Substitutions in a minibinder against the ribonuclease P protein component

The target was the protein component of ribonuclease P.

Target sequence: MPVTTLPVNKFPVQIGFSASTRRFPHATDRNRIKRLSREAWRLQKQELYDHLHAESRQLAVFLIYTDKKIADFSTLQAKISVILKQLKNSY

Starting binder sequence: QEDEFLDEDYDIDFEDEELEKLLKKGGKSKKAKKYKKKAKKSFKNFLKSIKNSSKKDRKKFSRFLKSAEKSGIGFVILVRDKNGKVRFLTPNQ

Structure prediction before any mutation:
Amino acid sequence: MPVTTLPVNKFPVQIGFSASTRRFPHATDRNRIKRLSREAWRLQKQELYDHLHAESRQLAVFLIYTDKKIADFSTLQAKISVILKQLKNSY
Amino acid sequence: QEDEFLDEDYDIDFEDEELEKLLKKGGKSKKAKKYKKKAKKSFKNFLKSIKNSSKKDRKKFSRFLKSAEKSGIGFVILVRDKNGKVRFLTPNQ
Repeated sequence: MPVTTLPVNKFPVQIGFSASTRRFPHATDRNRIKRLSREAWRLQKQELYDHLHAESRQLAVFLIYTDKKIADFSTLQAKISVILKQLKNSY
Repeated sequence: QEDEFLDEDYDIDFEDEELEKLLKKGGKSKKAKKYKKKAKKSFKNFLKSIKNSSKKDRKKFSRFLKSAEKSGIGFVILVRDKNGKVRFLTPNQ
């Protein structure tokens, strides 16, 4: 597997926030999903990033929104909190 | 069918601390735009490598996505470490 899929840098995580164009054909909906997911991640990411940095590990993470409707921010924040804990415990 | 994650077209926003530094420095600079394009290509190649995995693994992943949707989990996580190992995670609810 080529190493070029992860940029050489000091930072532990590359992350993609994604929404299906088939499930959410309107760009405004996809932009809202990505924007809310990005903000929820940003507010809570530091503990994971500090952990990975201390362990000299780098990840490429790809979050795929699978719900049928756009959840409110508090729901997304709770889901992303669980994801961040899982990543810290697994890596 | 519609939850066949690997065959779908995805609208992706990429985030990286290196990109953040470039955006703060000059907003939509040429350098930041080029970096963003390269990073999006890397994620597309990442998805492609999963798509080219064994038929058994692709079916296992599809069943995993369906299970995640039924349980009300709003995210599926694909994680690839620097050694190329791929893991599929969902929030533990």

All structures and binding effects here were computed rather than measured, and they may be mistaken.

The first mutant, F43W in the binder's third helix, ranked higher than the starting design. The phenylalanine had rested against the target's Q14, I15, V61 and F62, whereas the tryptophan kept only F62 as a clear partner. A larger ring might cover that hydrophobic surface well, but the contacts did not explain the gain. This mutant became the template, the design on which further substitutions were made.

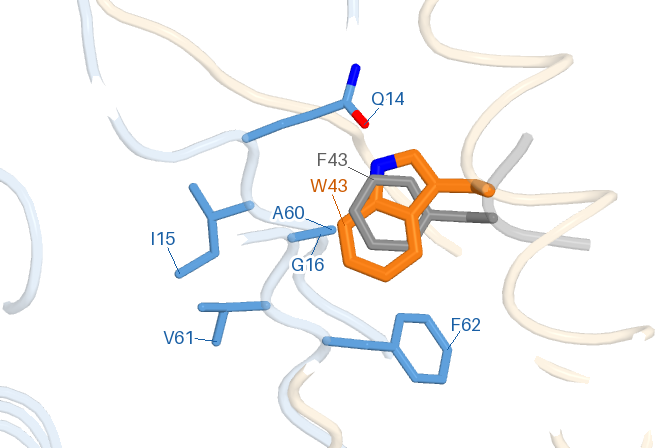
F43W beside target residues Q14, I15, V61 and F62, with the old side chain in gray, the new one in orange and the target's residues in blue. These views use one predicted model apiece and draw its polar contacts as dashes; a bond that most other predictions lack is treated as absent in the text.

F75G, in the binder's second strand, left the ranking about level. The phenylalanine had nestled among the target's L63, Y65, L76, K79, I80 and I83, while glycine only grazed the surface. Binder residues 68 and 72 formed new backbone hydrogen bonds to the target's T66, and binder I73 met Y65, so local rearrangement may have compensated for the missing ring. The template kept F75.

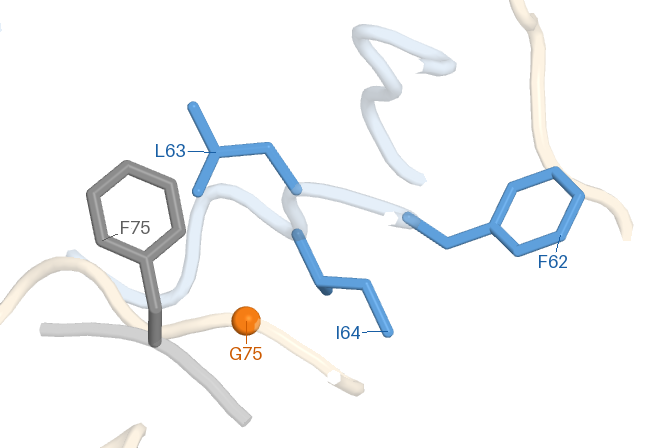
F75G near target F62, L63 and I64, with the old binder laid onto the new pose.

Y10H/R80Y was predicted to be tolerated. In the binder's first strand, histidine gave up most of the tyrosine's contact with target S18, S20 and I64. In the second strand, Y80 retained the backbone pairing with target A60, lay against V3, T4 and L6, and hydrogen bonded to the T4 backbone. A loss at one site may have cancelled a gain at the other, and neither substitution was kept.

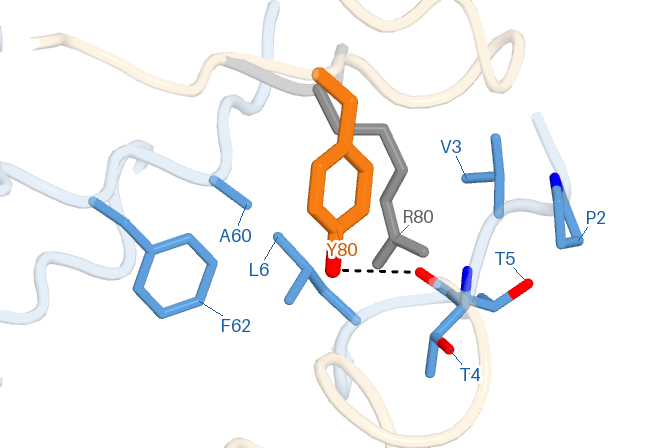
R80Y with target V3, T4, L6 and A60.

With F5V/E8W, the modelled interface neither improved nor deteriorated. Position 5, in the binder's first helix, had no consistent partner before or after. The loop residue E8 had hydrogen bonded to target S20 and formed salt bridges with R22 and R23; tryptophan instead leaned on S20, F62 and I64. The hydrogen bonds to target T21 also passed from binder D9 to D7, suggesting an adaptable loop. The template stayed as it was.

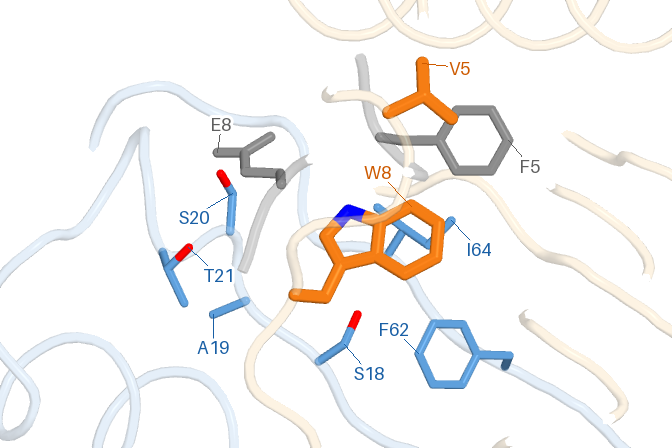
F5V/E8W with target S20, T21, F62 and I64, the old binder superimposed on the new pose.

F14H/L47M ranked alongside the template. On the binder's first strand, F14 had covered the target's G16, and histidine replaced this with a hydrogen bond to Q14. In the third helix, the longer methionine reached target F62, where leucine had made no lasting contact in this model. The new interactions brought no net predicted benefit, and the pair was dropped.

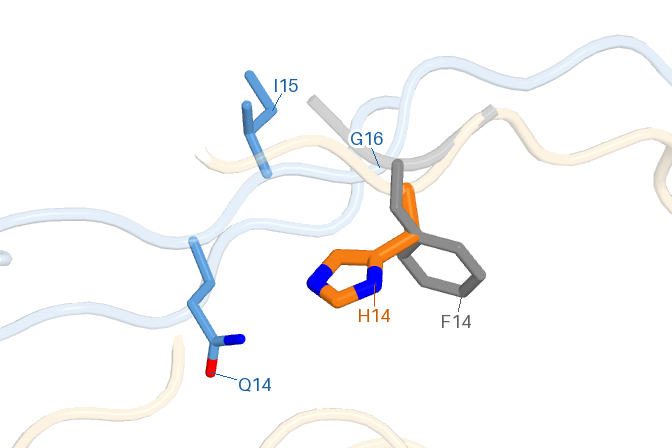
F14H next to target Q14, I15 and G16.

D9P, in the loop before the binder's first strand, was predicted to be neutral. Proline preserved the backbone hydrogen bonds that aspartate had made with target T21. Since proline has no amide hydrogen to donate, the position probably worked through its carbonyl oxygen, with little need for the acidic side chain. D9 remained in the template.

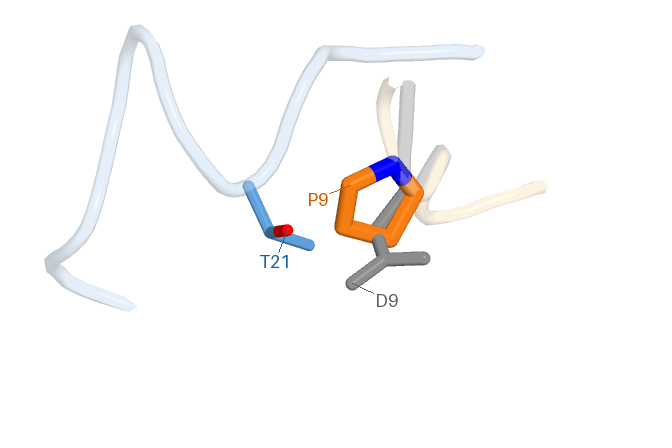
D9P beside target T21.

The modelled interface deteriorated with E69D, in the binder's fourth helix. Glutamate had formed a salt bridge with target R23 while lying against both R23 and T66. Aspartate, one methylene shorter, kept the salt bridge but lost the close fit. The reach of this side chain therefore seemed to matter as well as its charge, and the template retained E69.

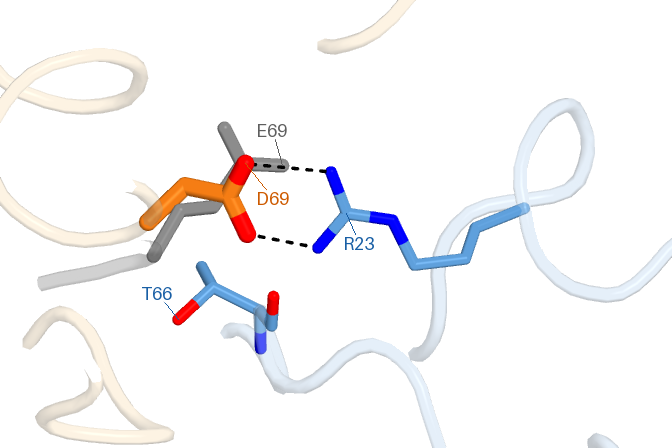
E69D with target R23 and T66.

R87K, on the binder's third strand, was predicted to be tolerated. Arginine had only brushed the target's S90 and Y91, and lysine was similarly distant from Y91. Exchanging one long, positive side chain for another at the rim probably disturbed little. It was not carried forward.

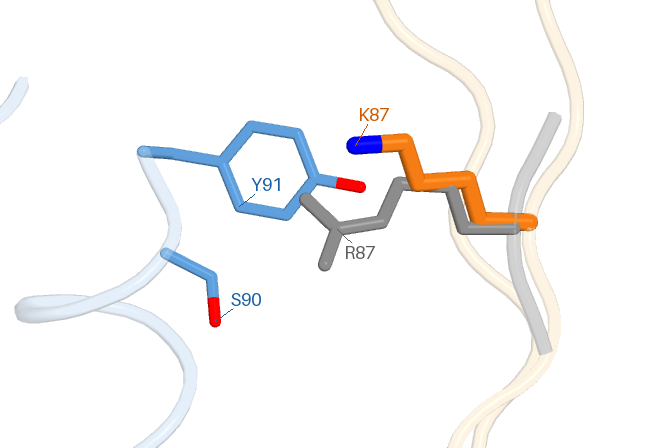
R87K near target S90 and Y91.

A68V/R87H ranked lower. In the template, A68 of the binder's fourth helix lay just within reach of target T66, and R87 skirted S90 and Y91. The mutant could not be placed reliably on the target, so its contacts offered no explanation. Valine's branched side chain suits helices less well than alanine does, but either substitution could have been responsible. Both were discarded.

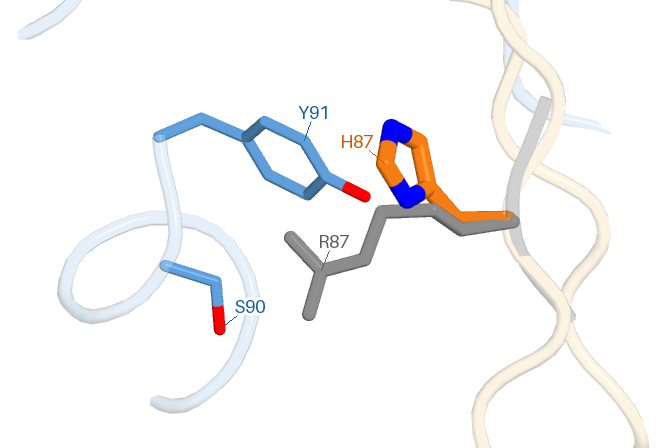
R87H with target S90 and Y91.

I73K, in the loop leading into the binder's second strand, was predicted to be advantageous. Isoleucine had made a backbone hydrogen bond to target K79, whereas lysine hardly met that residue; nearby, binder V76 gained contact with target I64. Lysine may suit an exposed loop better than a hydrophobic residue, although no direct interaction accounted for the result. The template now carried F43W/I73K.

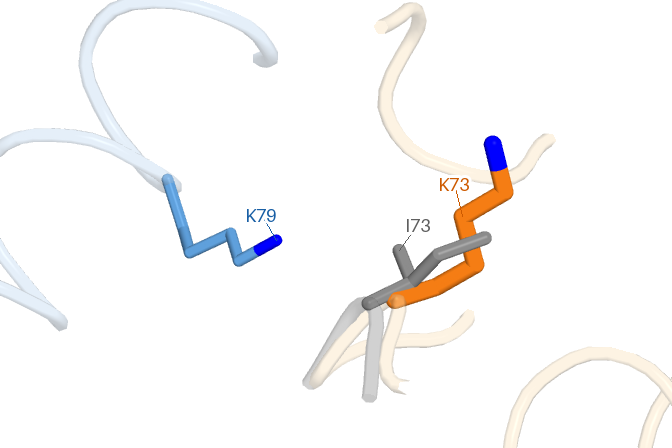
I73K beside target K79.

The reversion W43F made little difference to the ranking. Tryptophan had been sitting against target A60, V61 and F62, and phenylalanine settled against G16 and F62, while binder F46 took up the contact with A60. Tryptophan's earlier advantage thus did not reappear in this background, where either aromatic ring seemed adequate. W43 stayed.

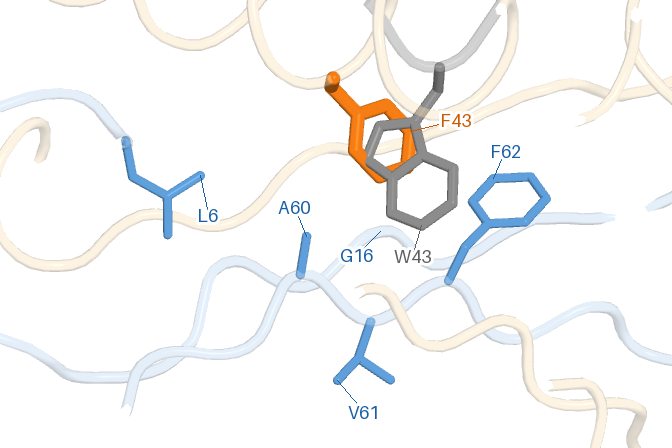
W43F with target G16, A60, V61 and F62.

D11K, a charge reversal in the binder's first strand, ranked about the same as the template. Aspartate had paired its backbone with target A19 and formed salt bridges with R30 and K34. Lysine lost these interactions and made only glancing contact with F17 and K34, and the hydrogen bonds from binder D9 to target T21 also disappeared. The contacts did not explain why so much loss cost so little. The template kept D11.

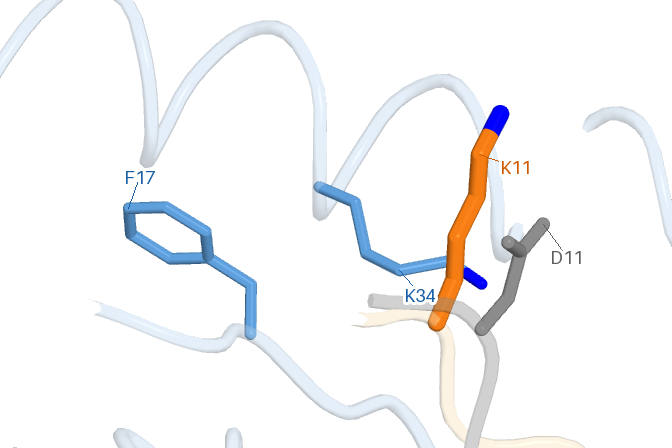
D11K near target F17 and K34, with the old binder overlaid on the new pose.

E8P was predicted to be tolerated. The binder's glutamate had touched and hydrogen bonded to target S20, whereas proline only approached T21. Together with the earlier tryptophan mutant, this suggested that the loop did not depend on a particular side chain at position 8. The substitution was not adopted.

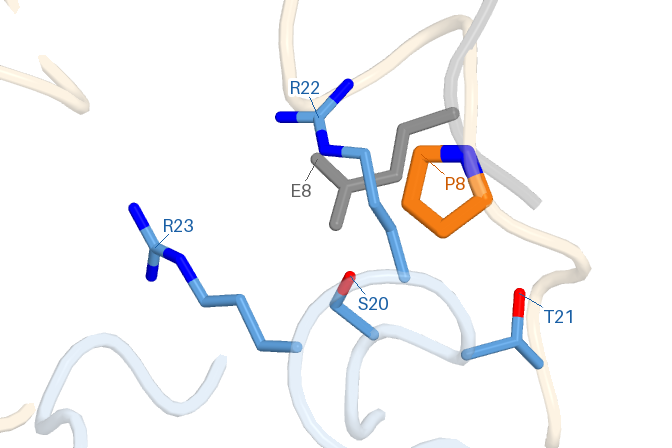
E8P with target S20, T21, R22 and R23.

With E18Y/R80Q, the modelled interface improved. In the binder's second helix, E18 had rested on target F11, and tyrosine extended this contact to P7. An aromatic ring is a natural partner for both phenylalanine and proline. Q80 preserved the backbone pairing with target A60 and also touched M1, while binder D16 gained a hydrogen bond to target Q14 and E17 met Y49. Neither substitution was tested alone, so the credit could not be divided, and both entered the template.

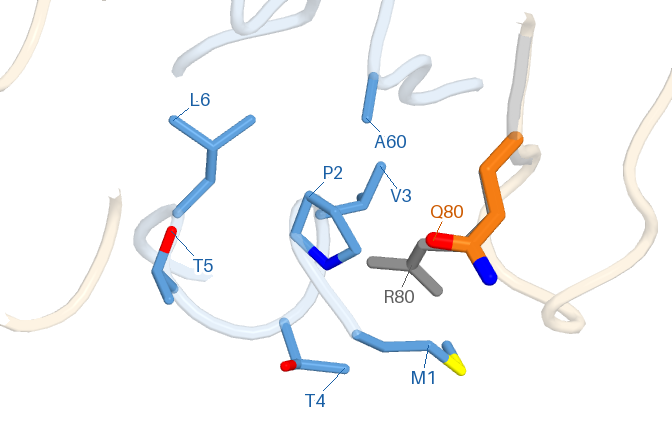
R80Q with the target's N-terminal residues M1 to L6 and A60.

F14V/N92L ranked higher than that template. Valine, whose branched shape favors strands, lay against target Q14 where phenylalanine had covered G16. Near the binder's C-terminus, leucine kept both the backbone hydrogen bond and the contact that asparagine had made with target Q86. Elsewhere, binder E20 gained a salt bridge to target K45, while D13 lost one to K34. A better-formed strand or a more hydrophobic contact at Q86 might have helped, but the pair did not distinguish them. Both were carried forward.

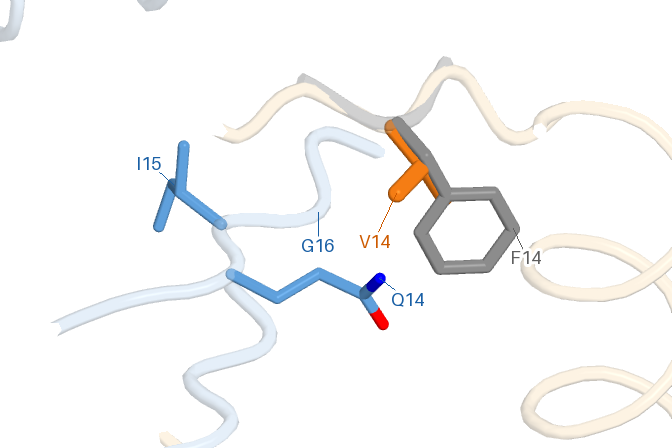
F14V beside target Q14, I15 and G16.

D11N was predicted to be damaging. Asparagine is close to aspartate in shape but uncharged, and it lost the salt bridges to target R30 and K34 along with the backbone pairing to A19. Binder D9 and Y10 also lost interactions with target T21 and I64. This suggested that aspartate helped seat the strand, but charge alone could not explain the outcome, because lysine had been tolerated here in an earlier template. D11 was retained.

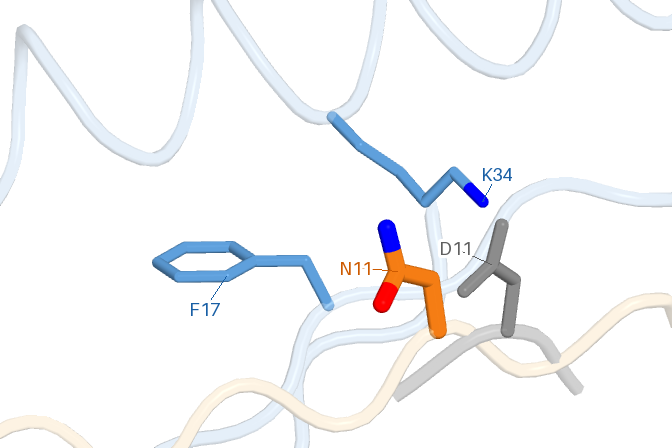
D11N near target F17 and K34, with the old binder laid onto the new pose.

D9E/W43F left the ranking essentially unchanged. Glutamate maintained the backbone hydrogen bonds to target T21, as proline had. Phenylalanine spread over target Q14, I15, G16, V61 and F62, where tryptophan had touched A60 and F62. The broader contact gave this pair no predicted advantage, and the template was left unaltered.

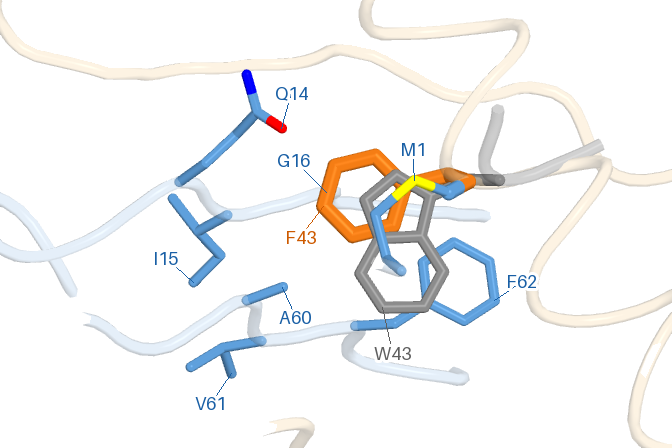
W43F with target Q14, I15, G16, A60, V61 and F62.

The best design overall was therefore F14V/E18Y/F43W/I73K/R80Q/N92L. It ranked far higher than the starting binder, and its interface was predicted with confidence.

Final binder sequence: QEDEFLDEDYDIDVEDEYLEKLLKKGGKSKKAKKYKKKAKKSWKNFLKSIKNSSKKDRKKFSRFLKSAEKSGKGFVILVQDKNGKVRFLTPLQ

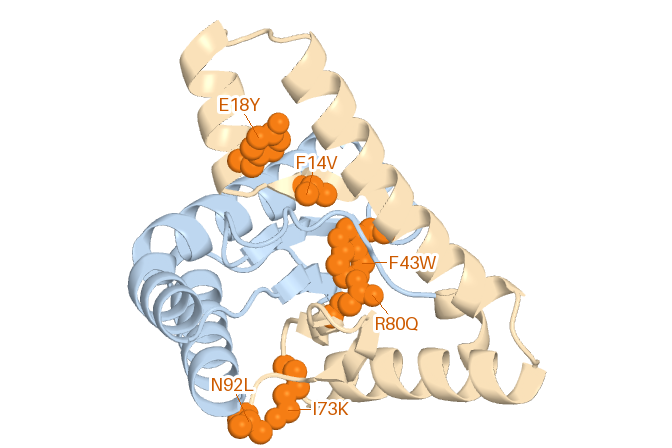
The final complex, with the target in pale blue, the binder in pale orange and the side chains that differ from the start as orange spheres.

The predictions favored a binder that paired its backbone with the target along two stretches. Binder residues 9, 11, 13 and 15 ran beside target T21, A19, F17 and I15, while residues 74, 76, 78 and 80 followed T66, I64, F62 and A60. Acidic side chains suited the target's basic surface: D11 at R30 and K34, D13 and E15 at R38, E20 at K45, and a full-length glutamate at position 69 for R23 and T66.

Hydrophobic side chains covered much of the rest. The models favored an aromatic ring at binder position 43, joined by I12, L47 and L78 around target F62. Binder F75 and I77 lay against target L63 and I83, although F75 proved replaceable by glycine. Lysine was preferred to isoleucine at binder position 73, and Y18 over target P7 and F11 with Q80, and V14 with L92, were favored as pairs. The binder's positions 8 and 9 were permissive. The predictions argued against shortening E69, placing asparagine at position 11 or combining V68 with H87, and extra contacts alone did not reliably raise a mutant's rank.